Researcher: The target is an ArsR/SmtB family transcription factor from Glutamicibacter.

Target sequence: MTQGNNGAEMQFLASDELEMASGILGTLSDPMRLQMLWALCQGECTLSDLAQQCGVSTNVASQLMTRLRTAGVLRSHKDGRHVIYELHDDQLRDFIESVVDMARRRLRMELDDAS

Starting minibinder: NILEVIIAGLKAYMDYLFDKIDNILANMAEGDEEALDIIASIEDEHIKTKKKYFYYRRALREYRESQ

Backbone model:
């Protein structure tokens, strides 16, 4: 412990926290999975809706949804014979929207610099 | 120690469950609802196993901090 502790004290994540947080970020970094999460920010969807919207087969969409669901970023339930997907919680929705907003602002800055 | 063995076993089981899902996806017809139901059941087991995995990861961290 340092004396004179007026500066910021650095803290590291515990190893389990780091593994969980990095797993979530790694899951979100795939462009196709991010596109599906963005669709889910706007409301729950069926598997076929997500597949059609992203231009992939339902088997490819299922593979992507497996990774998202097992990472804890979305959940599913049945409505009759259809599986309905939704974001796990509003905290995740807010995070995805913030990332998209940041990307949009950064792209605007790039266009301004190019002129 | 025993916590490390449990954690490794849970990790291997989760990997096995993903391999099982991949095999089903590779062999199923497009839109096969029965296969998708089986995949969903395996996903449920993976989710449950992941909760156990992180429970024991935390237990191991606390054990090491107490030594």
């Amino acid at each position: 412990m340092t004396q004179g502790n007026n500066g910021a004290e650095m803290q590291f994540l515990a190893s389990d926290e780091l593994e969980m947080a990095s797993g979530i970020l790694g899951t979100l970094s795939d462009p196709m999975r991010l596109q599906m999460l963005w669709a889910l920010c706007q409301g729950e969807c069926t598997l076929s809706d997500l597949a059609q919207q992203c231009g992939v087969s339902t088997n490819v969409a299922s593979q992507l949804m497996t990774r998202l669901r097992t990472a804890g970023v979305l959940r599913s339930h049945k409505d009759g014979r259809h599986v309905i997907y939704e974001l796990h919680d509003d905290q995740l929705r807010d995070f995805i929207e913030s990332v998209v907003d940041m990307a949009r602002r950064r792209l605007r800055m790039e266009l301004d610099d190019a002129s | 120690n025993i916590l490390e063995v449990i954690i490794a076993g849970l990790k291997a089981y989760m990997d096995y469950l993903f391999d099982k899902i991949d095999n089903i996806l590779a062999n199923m017809a497009e839109g096969d609802e029965e296969a998708l139901d089986i995949i969903a059941s395996i996903e449920d087991e993976h989710i449950k196993t992941k909760k156990k995995y992180f429970y024991y990861r935390r237990a191991l961290r606390e054990y090491r901090e107490s030594q």

Modeller: All structures here are predictions, and every binding outcome is inferred from them rather than measured.

Researcher: What does I21Q/I47Y do to the binder?

Modeller: It is predicted to bind much more weakly. I21 in the first helix rests against target T66, and I47 in the second against target R69 and T70. The candidate has no reliable placement, perhaps because a polar amide or a bulky ring fits poorly where compact hydrophobic side chains sat.

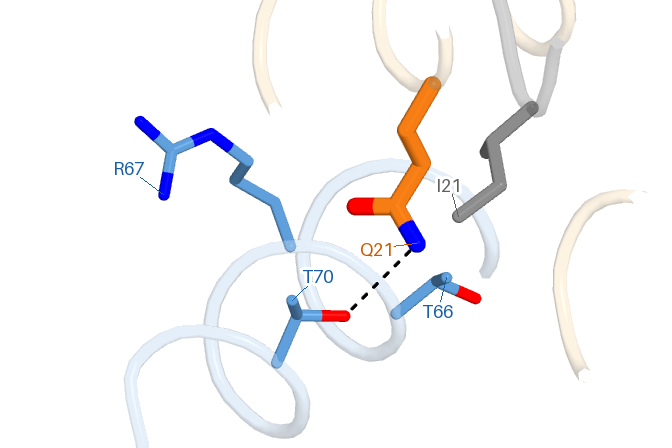
I21Q beside target T66, R67 and T70, with the old side chain gray, the new one orange and target residues blue. Throughout, dashed lines are the polar contacts of just the one model drawn; the discussion ignores those that don't recur across predictions.

Researcher: And D44W/R57D?

Modeller: This is expected to hurt badly. Binder D44 forms a salt bridge with target R69, while binder R57 pairs with target E19 and contacts S15 and D16. No dependable pose emerges. Tryptophan cannot replace the charge, and aspartate would face an acidic patch.

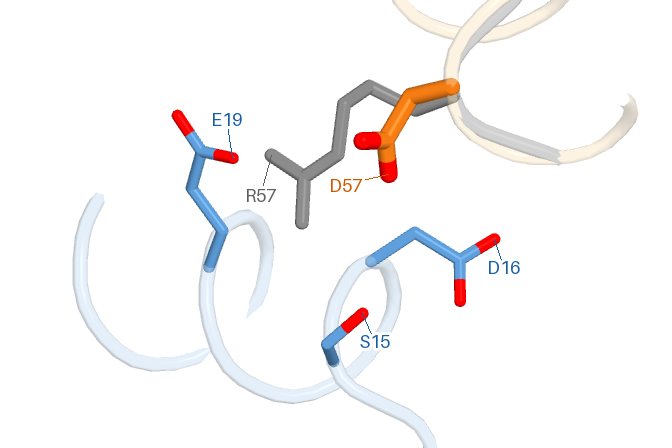
R57D laid onto the earlier pose, near target S15, D16 and E19.

Researcher: What about D22Y/Y53K?

Modeller: The pair is predicted to impair binding severely. Binder D22 only grazes target Q63 and R67, but binder Y53 leans on target E19 and hydrogen-bonds to it. Losing that ring may matter, though the candidate's placement is too uncertain to tell.

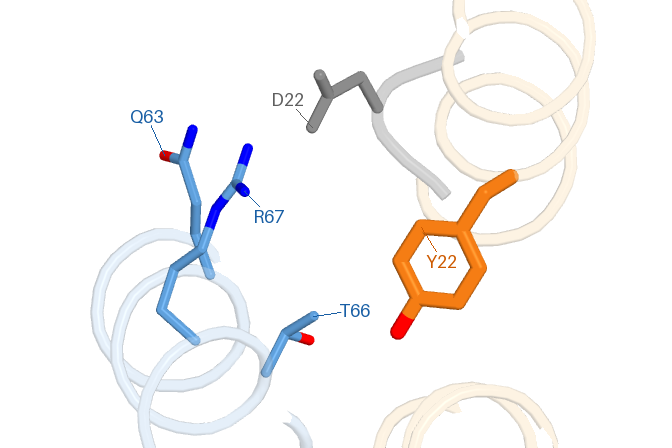
D22Y laid onto the earlier pose, near target Q63, T66 and R67.

Researcher: How does F18Q/L36V fare?

Modeller: It is predicted to bind more weakly. Binder F18 covers target T66, R67 and T70, which glutamine only brushes, and the shorter valine loses L36's contact with target L47. Reduced hydrophobic contact plausibly outweighs the polar bonds gained elsewhere.

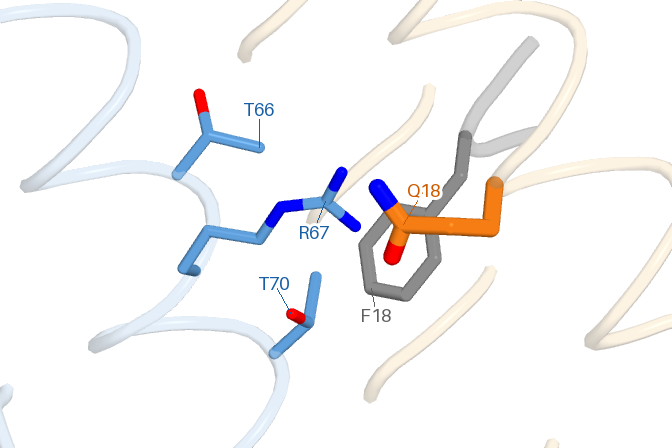
F18Q beside target T66, R67 and T70.

Researcher: And F18W/G31T?

Modeller: Predicted binding is about the same, so the starting design remains the baseline. Tryptophan keeps target R67 and T70, hydrogen-bonding to the latter, but loses T66. In the binder's loop, T31 gains a hydrogen bond to target N59, while E30 loses some of its hold on target T58. These trades may cancel.

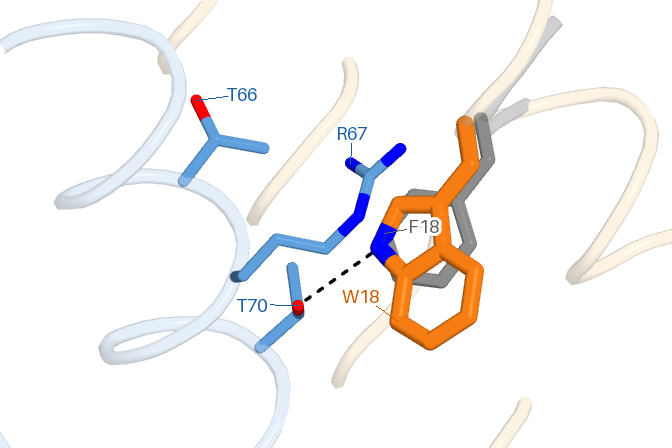
F18W beside target T66, R67 and T70.

Researcher: What happens with D22E/D44E?

Modeller: Lengthening both acids is expected to hurt. Binder E22 still only skims target Q63 and R67, and E44 keeps the salt bridge to target R69. Binder I47 slips off target T70, but the contacts otherwise explain little.

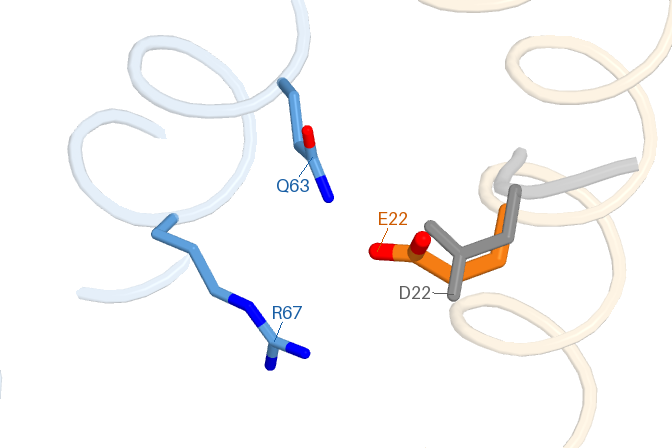
D22E beside target Q63 and R67.

Researcher: What of I21V/E30F?

Modeller: Much weaker binding is predicted. Binder E30 lies against target S57 and T58, hydrogen-bonding to T58's backbone and side chain. Phenylalanine's ring cannot make those bonds, and valine offers target T66 less surface. The candidate cannot be placed with confidence.

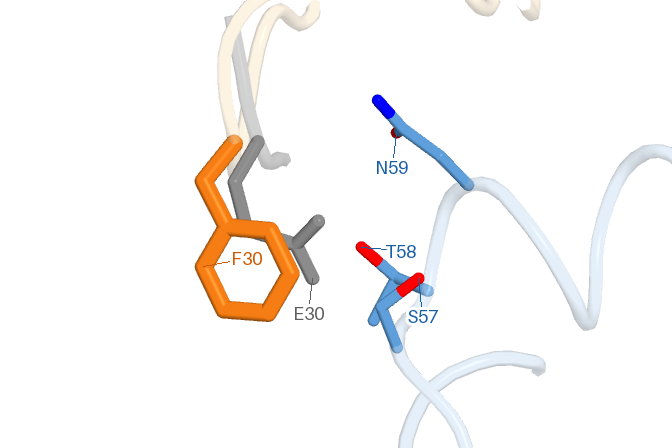
E30F laid onto the earlier pose, near target S57, T58 and N59.

Researcher: And A40T/F54K?

Modeller: They are predicted to impair binding. Threonine, like alanine, hardly reaches target R69. Binder F54 spreads over target D16, E19 and M20, whereas lysine just brushes M20, and binder Y53 also loses target E19. Even this acidic patch seems to favor a broad ring here.

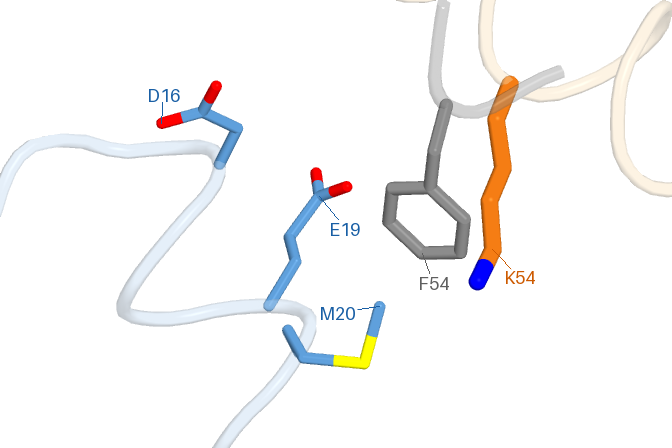
F54K beside target D16, E19 and M20.

Researcher: What does E30K/D44S do?

Modeller: The candidate is predicted to bind far more weakly. It removes the binder's acids facing target T58 and R69, and no trustworthy pose results. Lysine cannot accept hydrogen bonds as glutamate does, and serine cannot form a salt bridge, so either could be responsible.

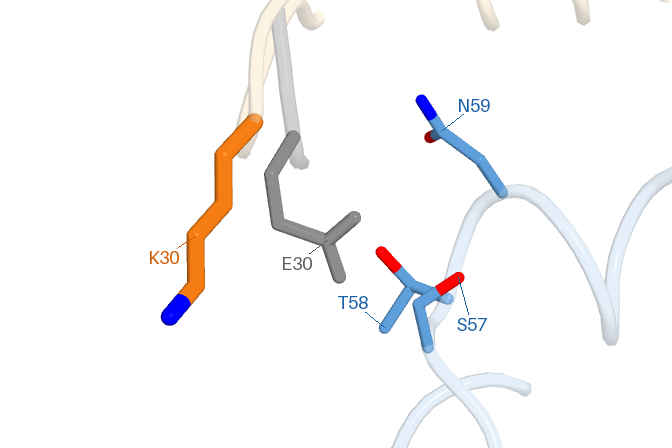
E30K laid onto the earlier pose, near target S57, T58 and N59.

Researcher: How about A40L/R57K?

Modeller: This is predicted to bind more tightly and becomes the baseline. Where alanine hardly touched target R69, leucine nestles against R69 and V83, and its backbone hydrogen-bonds to R69. Binder K57 keeps the salt bridge to target E19 but drops the S15 and D16 contacts. Added hydrophobic contact is a plausible cause, though neither change appears alone.

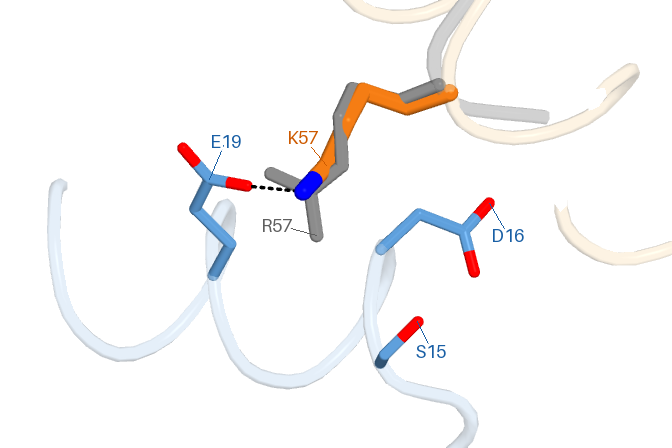
R57K beside target S15, D16 and E19.

Researcher: On that baseline, what about E30Y/H46Q?

Modeller: It is expected to hurt greatly. Binder E30 hydrogen-bonds to target T58, and binder H46 rests on target T70. Tyrosine may fit the polar site poorly, and glutamine removes a ring, but the pose is too uncertain to separate them.

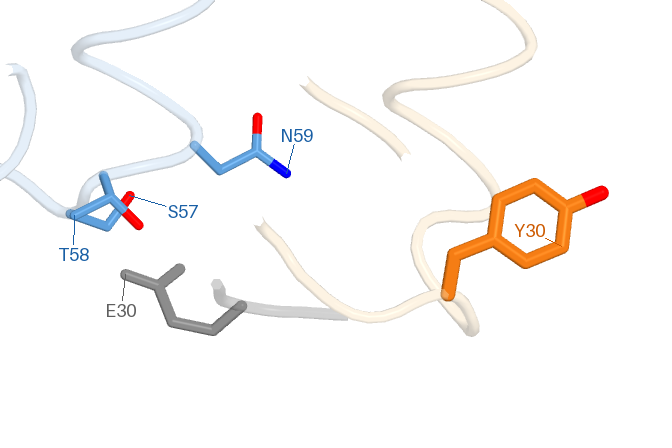
E30Y laid onto the earlier pose, near target S57, T58 and N59.

Researcher: And E30Q/Y53L?

Modeller: Weaker binding is predicted. Glutamine still hydrogen-bonds to target T58's side chain but loses its backbone. Leucine, lacking tyrosine's reach and hydroxyl, lets go of target E19, as does binder F54. Both patches appear to loosen.

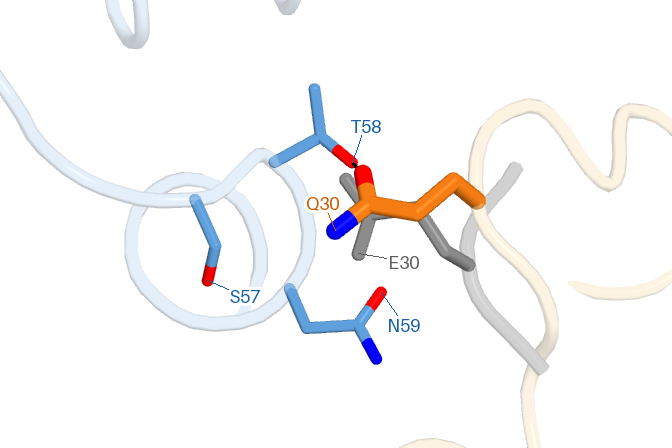
E30Q beside target S57, T58 and N59.

Researcher: What comes of E30F/I39M?

Modeller: The pair is predicted to impair binding sharply. Phenylalanine touches target T58 without glutamate's hydrogen bonds, while methionine, like isoleucine, only skims target S62 and T66. The missing bonds are the likelier cause.

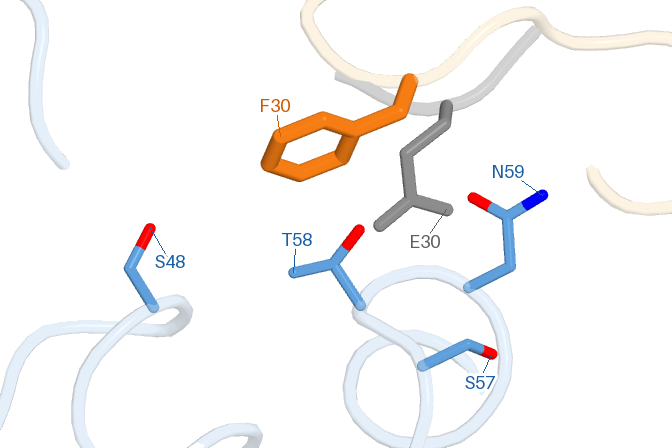
E30F beside target S48, S57, T58 and N59.

Researcher: And L36S/D44E?

Modeller: This candidate is predicted to bind much more weakly. Small, polar serine gives up leucine's contact with target L47, and binder E30 loses its bond to target T58's backbone. E44 again pairs with target R69, yet it appears in both this and an earlier weaker candidate, so it may contribute.

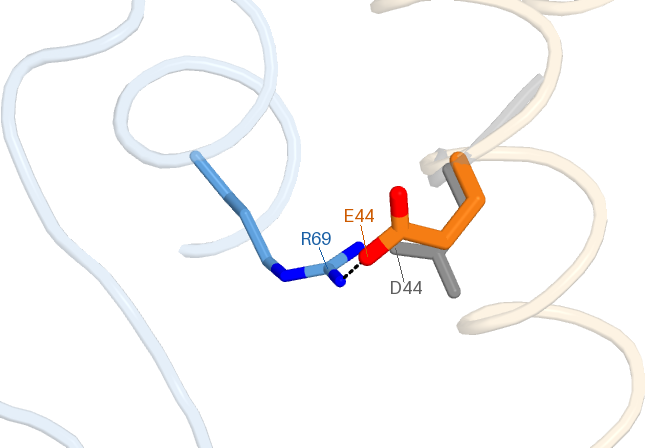
D44E beside target R69.

Researcher: What does L25Y/K48E do?

Modeller: It is predicted to improve binding, and both changes join the baseline. Leucine simply touched target Q63. Tyrosine lies against target S62 and Q63, hydrogen-bonding to their backbones and to the S62 and T66 side chains. The binder's loop also gains bonds to target S57 and N59. Position 48 makes no lasting target contact before or after, so tyrosine is the likelier contributor.

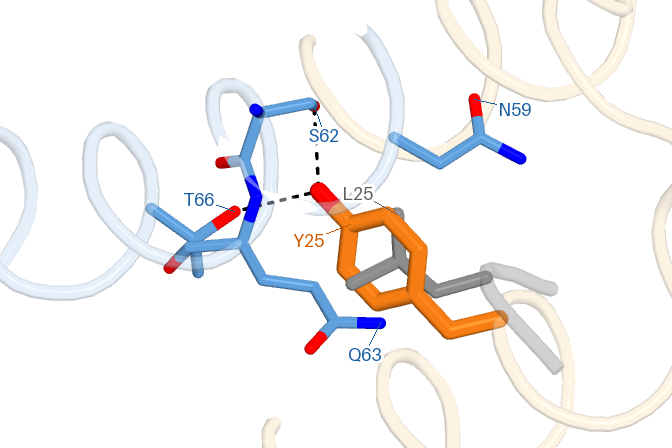
L25Y beside target N59, S62, Q63 and T66.

Researcher: And S41D/H46Y?

Modeller: These are expected to help, and are carried forward. Binder position 41 stays clear of the target, while tyrosine sits against target T70 as histidine did. Binder F18 regains target T66, lost in the previous candidate, but other contacts fade, so the gain has no clear explanation.

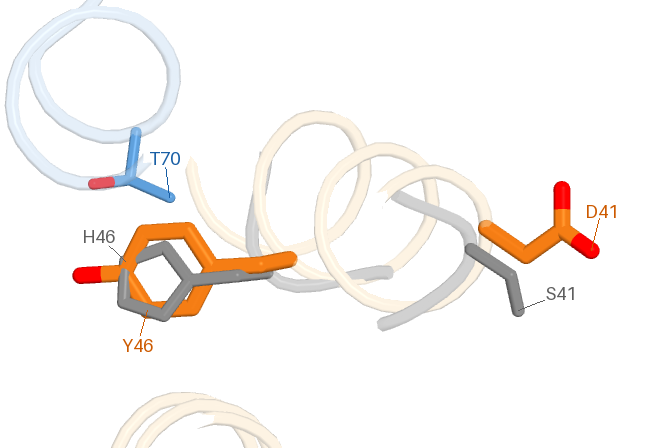
H46Y and S41D, with target T70.

Researcher: What about F18M/D32S?

Modeller: Little change in binding is predicted, so the baseline stands. Methionine holds target R67 and T70 but loses T66, and serine drops a marginal contact with target N59. A new salt bridge from binder D22 to target R67 may compensate.

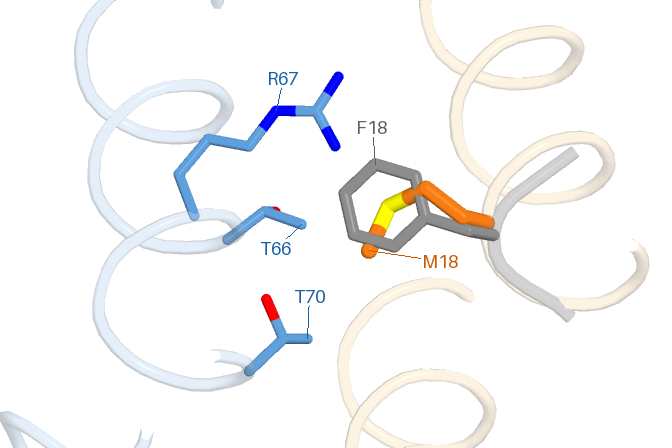
F18M beside target T66, R67 and T70.

Researcher: Which design is best overall?

Modeller: The one carrying L25Y/A40L/S41D/H46Y/K48E/R57K. It is predicted to bind far more tightly than the start, with a confidently modelled interface.

Final sequence: NILEVIIAGLKAYMDYLFDKIDNIYANMAEGDEEALDIILDIEDEYIETKKKYFYYKRALREYRESQ

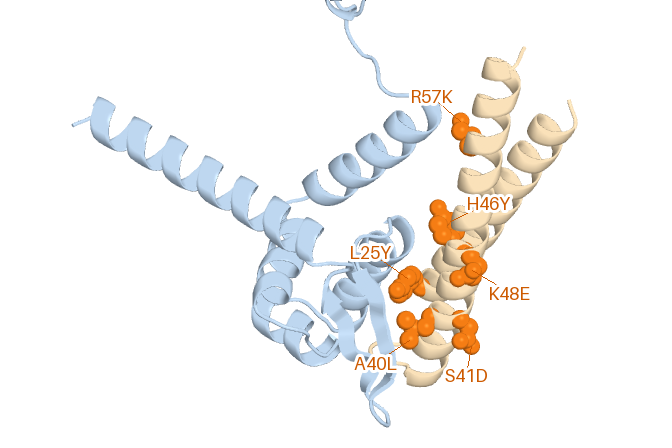
The final complex, with the target pale blue, the binder pale orange and side chains that differ from the start as orange spheres.

Researcher: What does this target want from a binder?

Modeller: The predictions favor hydrophobic and aromatic cover around target T66, R67, R69 and T70, supplied by binder F18, I21, L40, Y46 and I47. Tryptophan or methionine seems tolerated at binder position 18, and tyrosine at 25 adds hydrogen bonds around target S62. Binder E30 anchors the loop at target S57 to N59, while the binder's acidic D37 meets target K78, and its E43 and D44 meet target R69. Around target D16, E19 and M20, the predictions favor rings at binder positions 53 and 54 and positive charges at 57 and 61.

They argue against replacing binder E30 or D44, shrinking L36, removing those rings, or placing an acid at 57. Since every change came paired with another, these preferences for single positions remain inferences.